# Designing a minibinder against an Amphibacillus Spo0B domain-containing protein

The target is a Spo0B domain-containing protein from Amphibacillus.

Target sequence: MDEKEIVNLLRHYRHDWSNDLQVIMGYAQMGKLDKVQQKSAEVAERLMREQQFQNMDLPATILKLMRLNNLETGIRWEPVIEIVEPPIINDHQLAHLVESVHQIISKYLMNSMLYHGTIKFQQFKKQPFRLILEINQALKDLTVLIDELTATDYRIQIVSAQEERLVVVWEAD

Starting binder: SAERNRKLLQVLADLRAIRQSKALSDAEKKAEVFVVLGRLAFLMPEGNRDFARSLIAYAFRENGRSLDGVDEVVDN

Structure prediction before any mutation:
């Protein structure tokens, strides 16, 4: 990925915080102070979570996820960072894993639905690195999807596979 | 940064205190809310240059380029 591509991707990744602020100020102008507090908390929490993501020392994985979220593939991944010490993981290997799992799941989306998932990056003390992906929406052909995920060389674990819930975990050696 | 997170949490605490105040009129609450929202506006990112630079520097290294010129790309 060349630097011009990265600059364009960073511009798209940058959330339009002006719109969020305008919404909050509109509620304030209407005297709806409960809405002001609620929306401000949502925005502040998102800012703090995005700072954790930006500080993750996995640039190939970061760029991959930002690209996948920008390509209109039908899934938007919300990153959750649970890293308490430097992650013990090959960055390029993780980036490829993220892309592979995303591409497999993307084949099983219901038409005309926007999907929201959680992608968790986890490094606890004296434990292997873990990647956890979760979707709480119905996917088509769930049994076929599970077969395809488990057929990869990555040794992906299916923690939950229900009508409206898929949770998969990958653990580094 | 931890400083920005602390200031964000203080904004939320101040908004909560204004909403729950029994000493302020509705008009006074509204005015105080706008003051606090001014502080929130200063905490909103205008672009994280350090983050952008780190990703562009990574791309330069991956393509075998020296880091000369990274800052020019980041700033354009």
């Amino acid at each position: 990925m060349d630097e011009k591509e990265i600059v364009n991707l960073l511009r798209h990744y940058r959330h339009d915080w002006s719109n969020d602020l305008q919404v909050i100020m509109g509620y304030a102008q209407m005297g709806k102070l409960d809405k002001v507090q609620q929306k401000s908390a949502e925005v502040a929490e998102r800012l703090m979570r995005e700072q954790q993501f930006q500080n993750m020392d996995l640039p190939a994985t970061i760029l991959k996820l930002m690209r996948l979220n920008n390509l209109e593939t039908g899934i938007r991944w919300e990153p959750v960072i649970e890293i308490v010490e430097p992650p013990i993981i090959n960055d390029h290997q993780l980036a490829h894993l993220v892309e592979s799992v995303h591409q497999i799941i993307s084949k099983y989306l219901m038409n005309s639905m926007l999907y929201h998932g959680t992608i968790k990056f986890q490094q606890f003390k004296k434990q292997p690195f873990r990647l956890i992906l979760e979707i709480n929406q119905a996917l088509k052909d769930l049994t076929v999807l599970i077969d395809e995920l488990t057929a990869t060389d990555y040794r992906i674990q299916i923690v939950s596979a229900q009508e409206e819930r898929l949770v998969v975990v990958w653990e580094a050696d | 940064s931890a400083e920005r997170n602390r200031k964000l949490l203080q904004v939320l605490a101040d908004l909560r205190a204004i909403r729950q105040s029994k000493a302020l009129s509705d008009a006074e609450k509204k005015a105080e809310v706008f003051v606090v929202l001014g502080r929130l506006a200063f905490l909103m990112p205008e672009g994280n240059r350090d983050f952008a630079r780190s990703l562009i520097a990574y791309a330069f290294r991956e393509n075998g380029r020296s880091l000369d010129g990274v800052d020019e790309v980041v700033d354009n």

All structures and binding effects described here are computed by a model rather than measured.

## 1. What happens when binder Ser1 changes to Thr?

Ser1, at the binder's N-terminus, only grazes target Gln51. The substitution is predicted to leave binding about the same, so the starting design remains the parent, the design on which the next variant is built. Threonine makes the same faint contact, probably too peripheral for an added methyl group to matter.

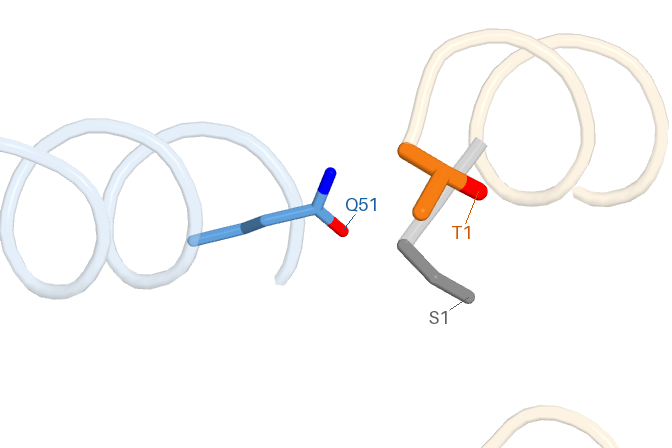
Binder Ser1 to Thr beside target Gln51, with the old side chain gray, the new one orange and target residues blue. These views use one predicted model apiece and draw its polar contacts as dashes; the text follows the consensus of the predictions, so the two can differ.

## 2. How does binder Lys30 to Val fare?

Lys30, in helix 2, rests against target Gln29 and hydrogen-bonds to its backbone. The predicted effect is negative, and the parent stays. Valine only brushes target Ala28 and Gly31. Its short, nonpolar side chain cannot replace the hydrogen bond, which may explain the loss.

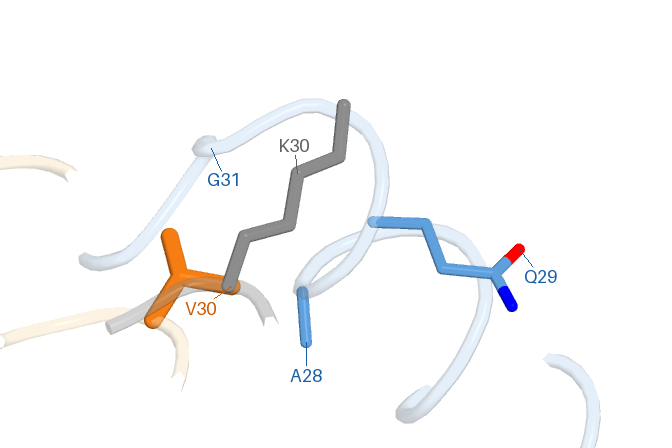
Binder Lys30 to Val, with target Ala28, Gln29 and Gly31.

## 3. What does binder Phe60 to Arg do?

Phe60, in helix 2, lies against target Glu3. This substitution is predicted to improve binding, and the variant becomes the parent. Arg60 forms a salt bridge with Glu3, and binder Ile56 now meets that glutamate too, although binder Asn48 loses its hydrogen bond to target Gln54. A positive charge likely suits the acidic partner better than a nonpolar ring does.

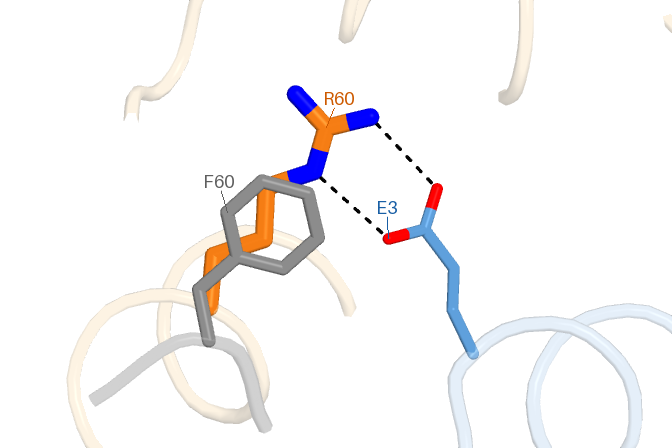
Binder Phe60 to Arg next to target Glu3.

## 4. What if binder Ala41 changes to Ile?

Ala41, in helix 2, touches target Leu21. The change is computed to be unfavorable and is dropped. Isoleucine meets the same leucine and finds no new partner. The contacts do not explain the result, though a bulky, branched side chain may fit poorly where a methyl group suffices.

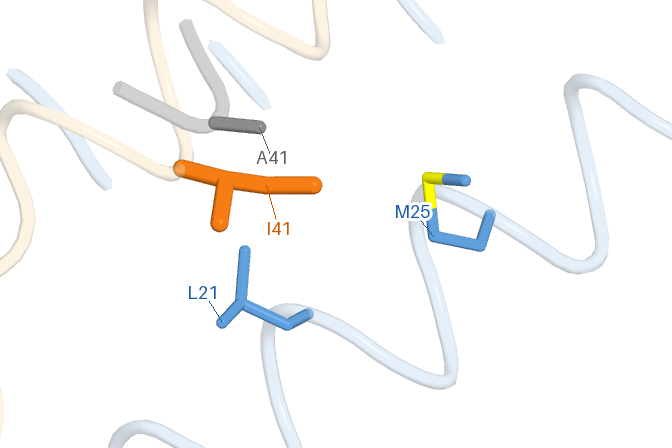
Binder Ala41 to Ile, with target Leu21 and Met25.

## 5. What follows from binder Asn76 to Asp?

In the parent, the C-terminal Asn76 makes only glancing contact with target Arg11. The predicted effect is neutral, so asparagine stays. Aspartate is just as loosely engaged and forms no salt bridge, perhaps because the chain end is too mobile to hold the opposite charges together.

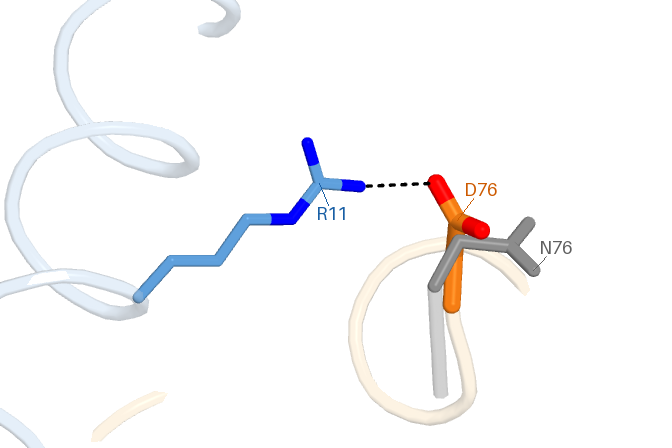
Binder Asn76 to Asp near target Arg11.

## 6. How does the model judge binder Leu15 to Asn?

Leu15, in helix 1, sits against target Val36. The variant is far less likely to bind, by the model, and is discarded. It cannot be placed reliably on the target, so no new contacts can be described. A polar amide plausibly disrupts a hydrophobic contact, and it may also destabilize the binder's helix.

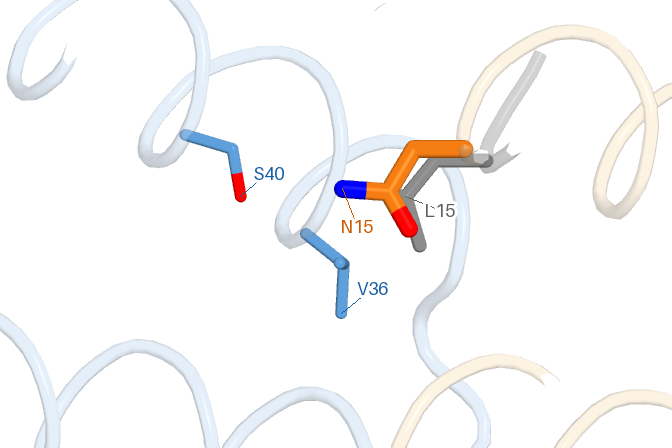
Binder Leu15 to Asn, with target Val36 and Ser40.

## 7. What comes of binder Leu55 to Ala?

Leu55, in helix 2, nestles among target Pro59, Ile62 and Leu63. The substitution is predicted to impair binding and is not kept. Ala55 turns up at target Met25, while binder Phe51 leaves target Leu10, Tyr13 and Gln54 for Leu21. This shift suggests that leucine's hydrophobic bulk helps hold the binder in position.

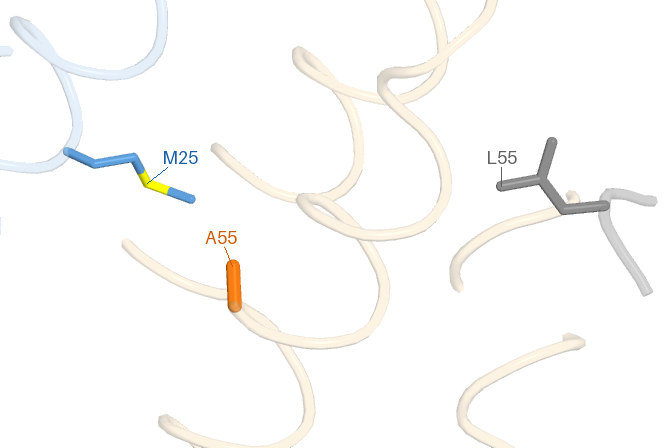
Binder Leu55 to Ala near target Met25, with the old binder superimposed on the new pose.

## 8. What do binder Asn48 to Gln and Ser54 to Trp do together?

Both positions are in helix 2, where Asn48 skims target Tyr13 and Gln54, and Ser54 has no consistent partner. The predicted effect is positive, and both substitutions pass into the new parent.

Binder Gln48 reaches target Arg14 and Trp17, while binder Trp54 spreads over target Phe53, Gln54, Asp57 and Pro59. Elsewhere, binder Leu9 gains target Met48, and binder Leu40 gains target Ser40. The broad indole ring probably buries surface that serine left open, but this variant alone cannot divide the credit.

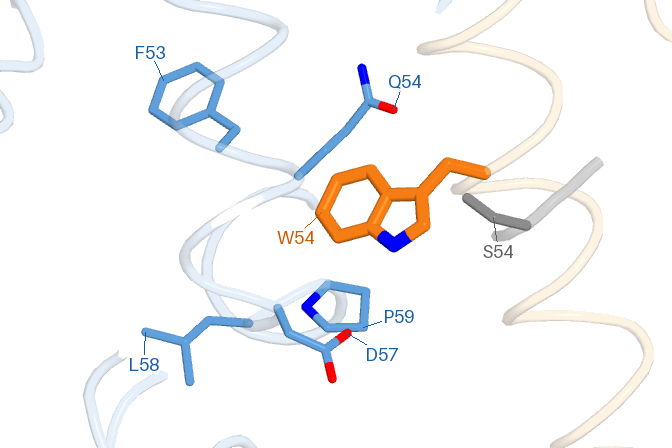
Binder Ser54 to Trp, with target Phe53, Gln54, Asp57, Leu58 and Pro59.

## 9. What happens when binder Trp54 changes to Gln?

Trp54 covers target Phe53, Gln54, Asp57 and Pro59. Replacing it is computed to be strongly unfavorable, so tryptophan stays. The new glutamine retains only a faint contact with target Gln54, and binder Gln48 loses target Trp17. Since this is the only substitution, it points to the large ring as an important contributor.

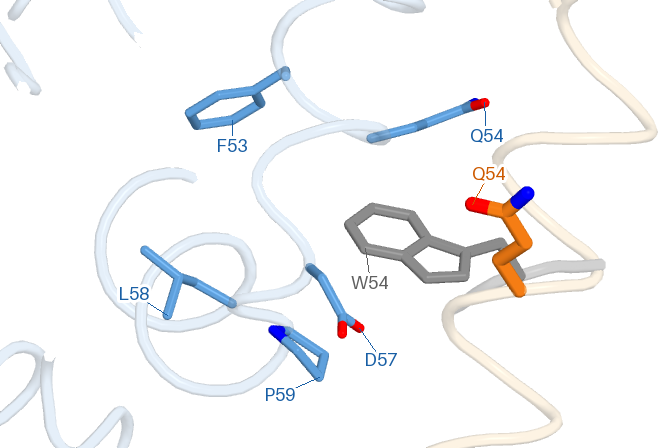
Binder Trp54 to Gln, with target Phe53, Gln54, Asp57, Leu58 and Pro59.

## 10. How do binder Ala52 to Ile and Tyr58 to Phe fare?

In helix 2, Ala52 scarcely reaches target Leu10, while Tyr58 lies on target Pro59, Ala60 and Leu63. Predicted binding is essentially unchanged, and neither substitution is kept. Ile52 meets target Tyr13 and Arg14, and Phe58 keeps tyrosine's partners. Other contacts come and go, with binder Phe51 giving up target Leu10, so gains and losses may cancel.

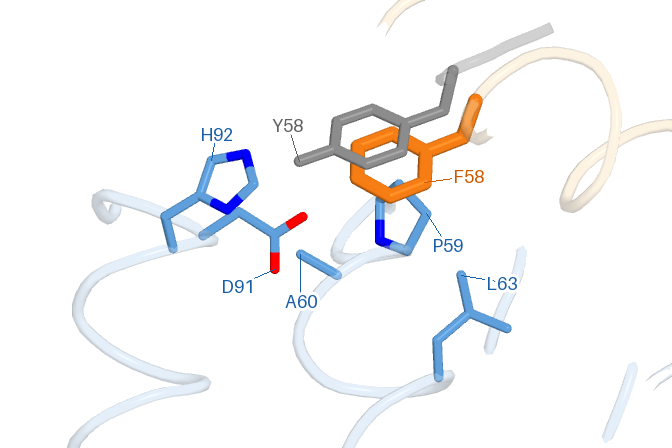
Binder Tyr58 to Phe, with target Pro59, Ala60, Leu63, Asp91 and His92.

## 11. What follows from binder Asn5 to Glu with Phe51 to Met?

Asn5, in helix 1, touches target Met48 and Gln51, and Phe51, in helix 2, sits among target Leu10, Tyr13, Glu50 and Phe53. By the model, this variant is less likely to bind, and the parent stands. Binder Glu5 keeps only target Met48, and binder Met51 loses target Leu10. Either the new charge or the missing ring could be responsible.

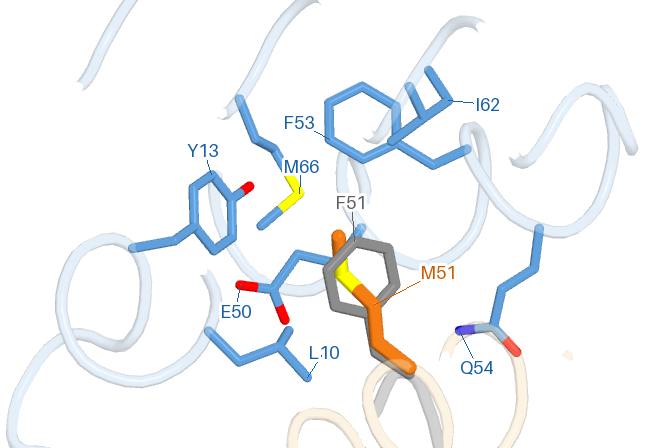
Binder Phe51 to Met among target residues including Leu10, Tyr13, Glu50 and Phe53.

## 12. What comes of binder Met44 to Phe with Tyr58 to Thr?

Met44, in helix 2, contacts target Trp17, Val43 and Leu47, and Tyr58 covers target Pro59, Ala60 and Leu63. The pair is predicted to impair binding severely and is dropped. Phe44 keeps methionine's partners, whereas Thr58 touches target Met1 and Pro59 but loses Ala60 and Leu63. Threonine may leave that hydrophobic patch exposed, or the rigid ring at 44 may fit poorly.

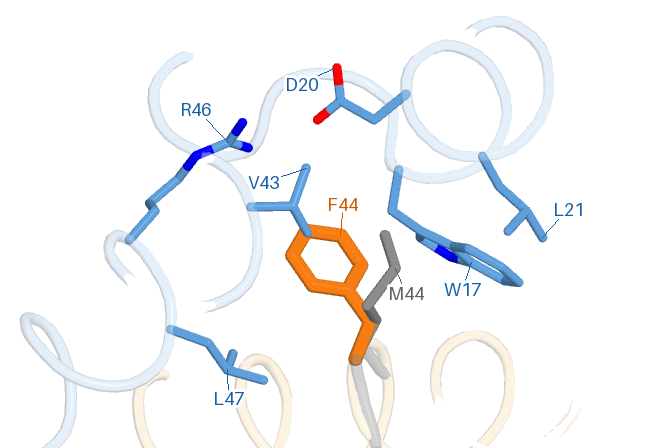
Binder Met44 to Phe among target residues including Trp17, Val43 and Leu47.

## 13. What do binder Leu12 to Ala and Lys29 to Arg do?

Leu12, in helix 1, lies across target Ser40, Ala41 and Ala44, and Lys29, in helix 2, leans on target Leu33. The predicted effect is negative, so the parent is retained. Arg29 still meets Leu33, but Ala12 has no lasting contact with the target. Losing leucine's reach toward those small residues seems the likelier cause, although neither substitution is tested alone.

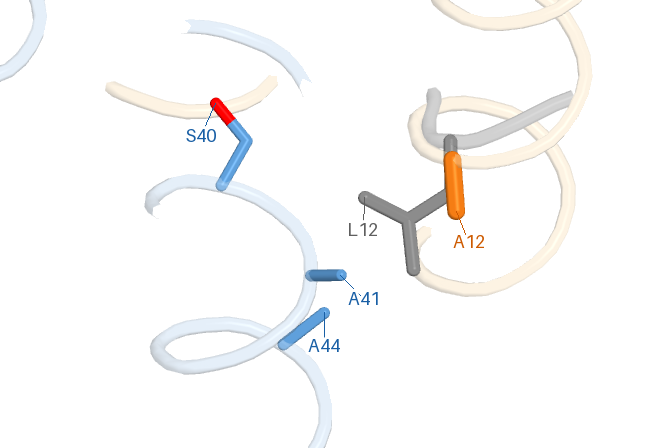
Binder Leu12 to Ala, with target Ser40, Ala41 and Ala44.

## 14. What if binder Arg16 changes to Glu?

Arg16, in helix 1, rests on target Gln37. The charge reversal is computed to be neutral and is not carried forward. Binder Glu16 and Leu12 now make backbone hydrogen bonds to Gln37, while binder Arg19 loses its own bond to it. The uncharged glutamine appears to trade partners with little preference for either charge at this position.

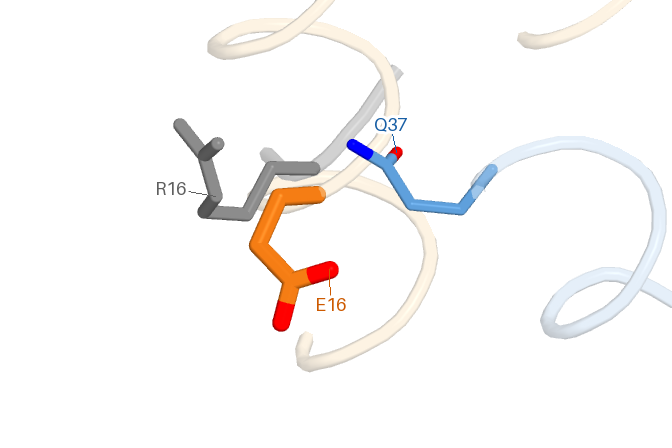
Binder Arg16 to Glu beside target Gln37.

## 15. How does the model judge binder Met44 to Asn with Val73 to Lys?

Met44 sits against target Trp17, Val43 and Leu47, while Val73, in helix 3, grazes target Glu3 and Val7. The combination is computed to be unfavorable and is set aside.

Lys73 engages both of valine's neighbors and forms a salt bridge with Glu3. However, Asn44 loses target Val43, and binder Pro45 loses target Trp17. A short polar residue in this hydrophobic site may cost more than the salt bridge returns, though the two effects are not separated.

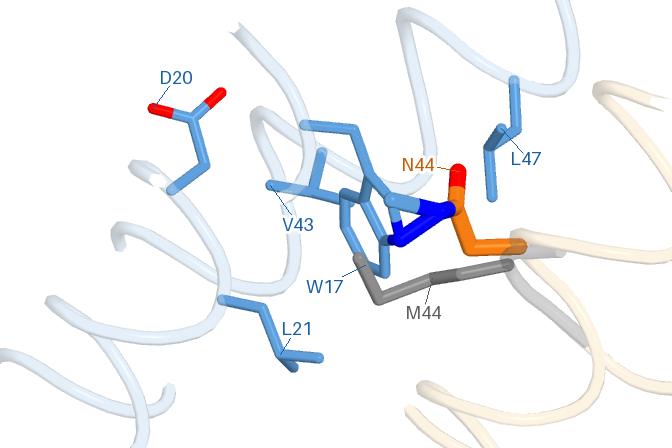
Binder Met44 to Asn, with target Trp17, Asp20, Leu21, Val43 and Leu47.

## 16. What does binder Tyr58 to Phe do alone?

Tyr58 lays its ring on target Pro59, Ala60 and Leu63. By the model, the variant is about as likely to bind as the parent, which stays. Phenylalanine keeps the same partners, suggesting that the ring does the work and the hydroxyl is dispensable. It also implies that binder Ala52 to Ile has little effect in variant 10.

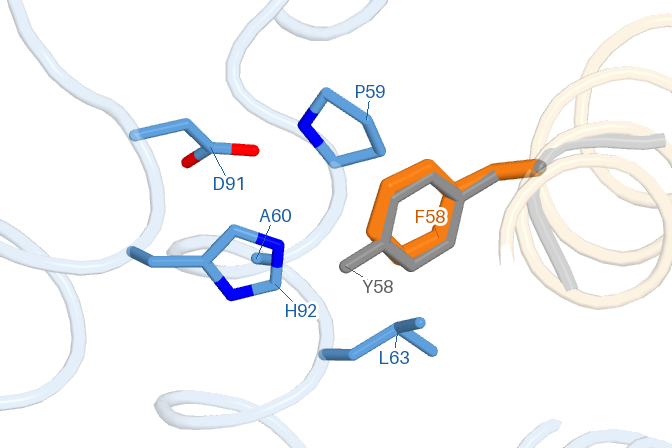
Binder Tyr58 to Phe near target Pro59, Ala60, Leu63, Asp91 and His92.

## 17. How do binder Gln48 to Glu and Trp54 to Thr fare?

Gln48 touches target Arg14 and Trp17, and Trp54 spans target Phe53, Gln54, Asp57 and Pro59. The predicted effect is strongly negative, and neither substitution is adopted. Glu48 keeps only Arg14, without a salt bridge, and Thr54 hardly reaches target Gln54. Judging from variant 9, losing tryptophan could account for the drop, leaving the role of Glu48 uncertain.

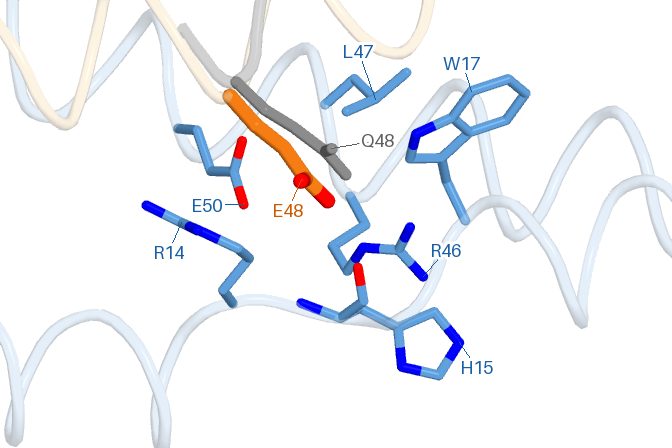
Binder Gln48 to Glu among target residues including Arg14, His15, Trp17 and Glu50.

## 18. What happens when binder Phe51 changes to Arg?

Phe51 is surrounded by target Leu10, Tyr13, Glu50 and Phe53. The substitution is predicted to impair binding greatly and is rejected. Arg51 forms a salt bridge with target Glu50 and touches target Met66, but gives up Leu10, Tyr13 and Phe53. A charge pair apparently cannot replace the hydrophobic and aromatic contacts of this site.

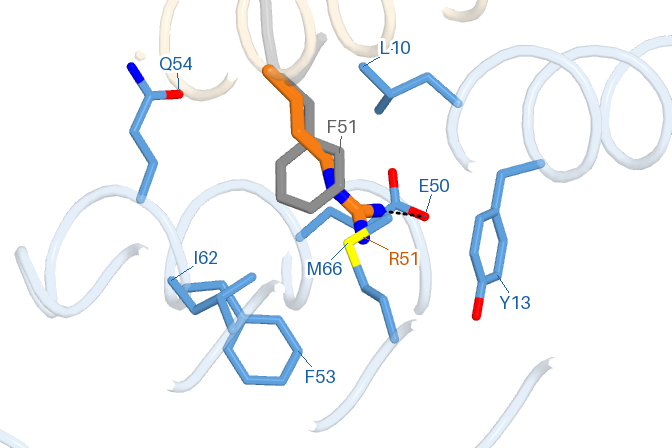
Binder Phe51 to Arg among target residues including Leu10, Tyr13, Glu50, Phe53 and Met66.

## Which design is best overall?

Variant 8 leads and is predicted to bind far better than the starting design. It carries Phe60 to Arg, Asn48 to Gln and Ser54 to Trp, and its interface is modelled with confidence.

Final binder: SAERNRKLLQVLADLRAIRQSKALSDAEKKAEVFVVLGRLAFLMPEGQRDFARWLIAYARRENGRSLDGVDEVVDN

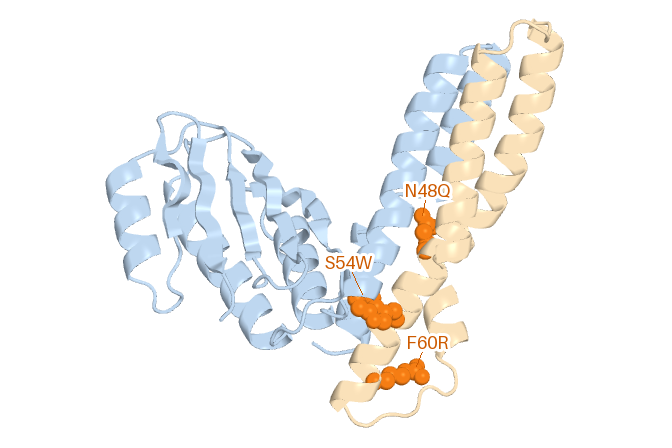
The whole final complex, with the target pale blue, the binder pale orange and side chains that differ from the start as orange spheres.

## What does this target want from a binder?

The predictions favor large hydrophobic side chains along binder helix 2. The clearest cases are Trp54 over target Phe53 and Pro59, Phe51 beside target Leu10 and Tyr13, and Leu55 against target Pro59 and Leu63. Either tyrosine or phenylalanine serves at binder position 58. In helix 1, the model favors Leu15 against target Val36. Binder Leu12 and Met44 also seem worth keeping, though that evidence comes from paired substitutions.

Polar residues are favored where they have a specific partner: binder Arg60 with target Glu3, and binder Lys30 with the backbone of target Gln29. Binder Gln48 belongs to the best design, but its own contribution is unresolved. The substitutions tried at binder positions 1, 16, 52 and 76 appear to matter little.

The predictions disfavor shrinking the hydrophobic anchors, making them polar, or enlarging binder Ala41 to isoleucine. They also suggest that a new salt bridge is a poor trade when it costs a well-filled hydrophobic site.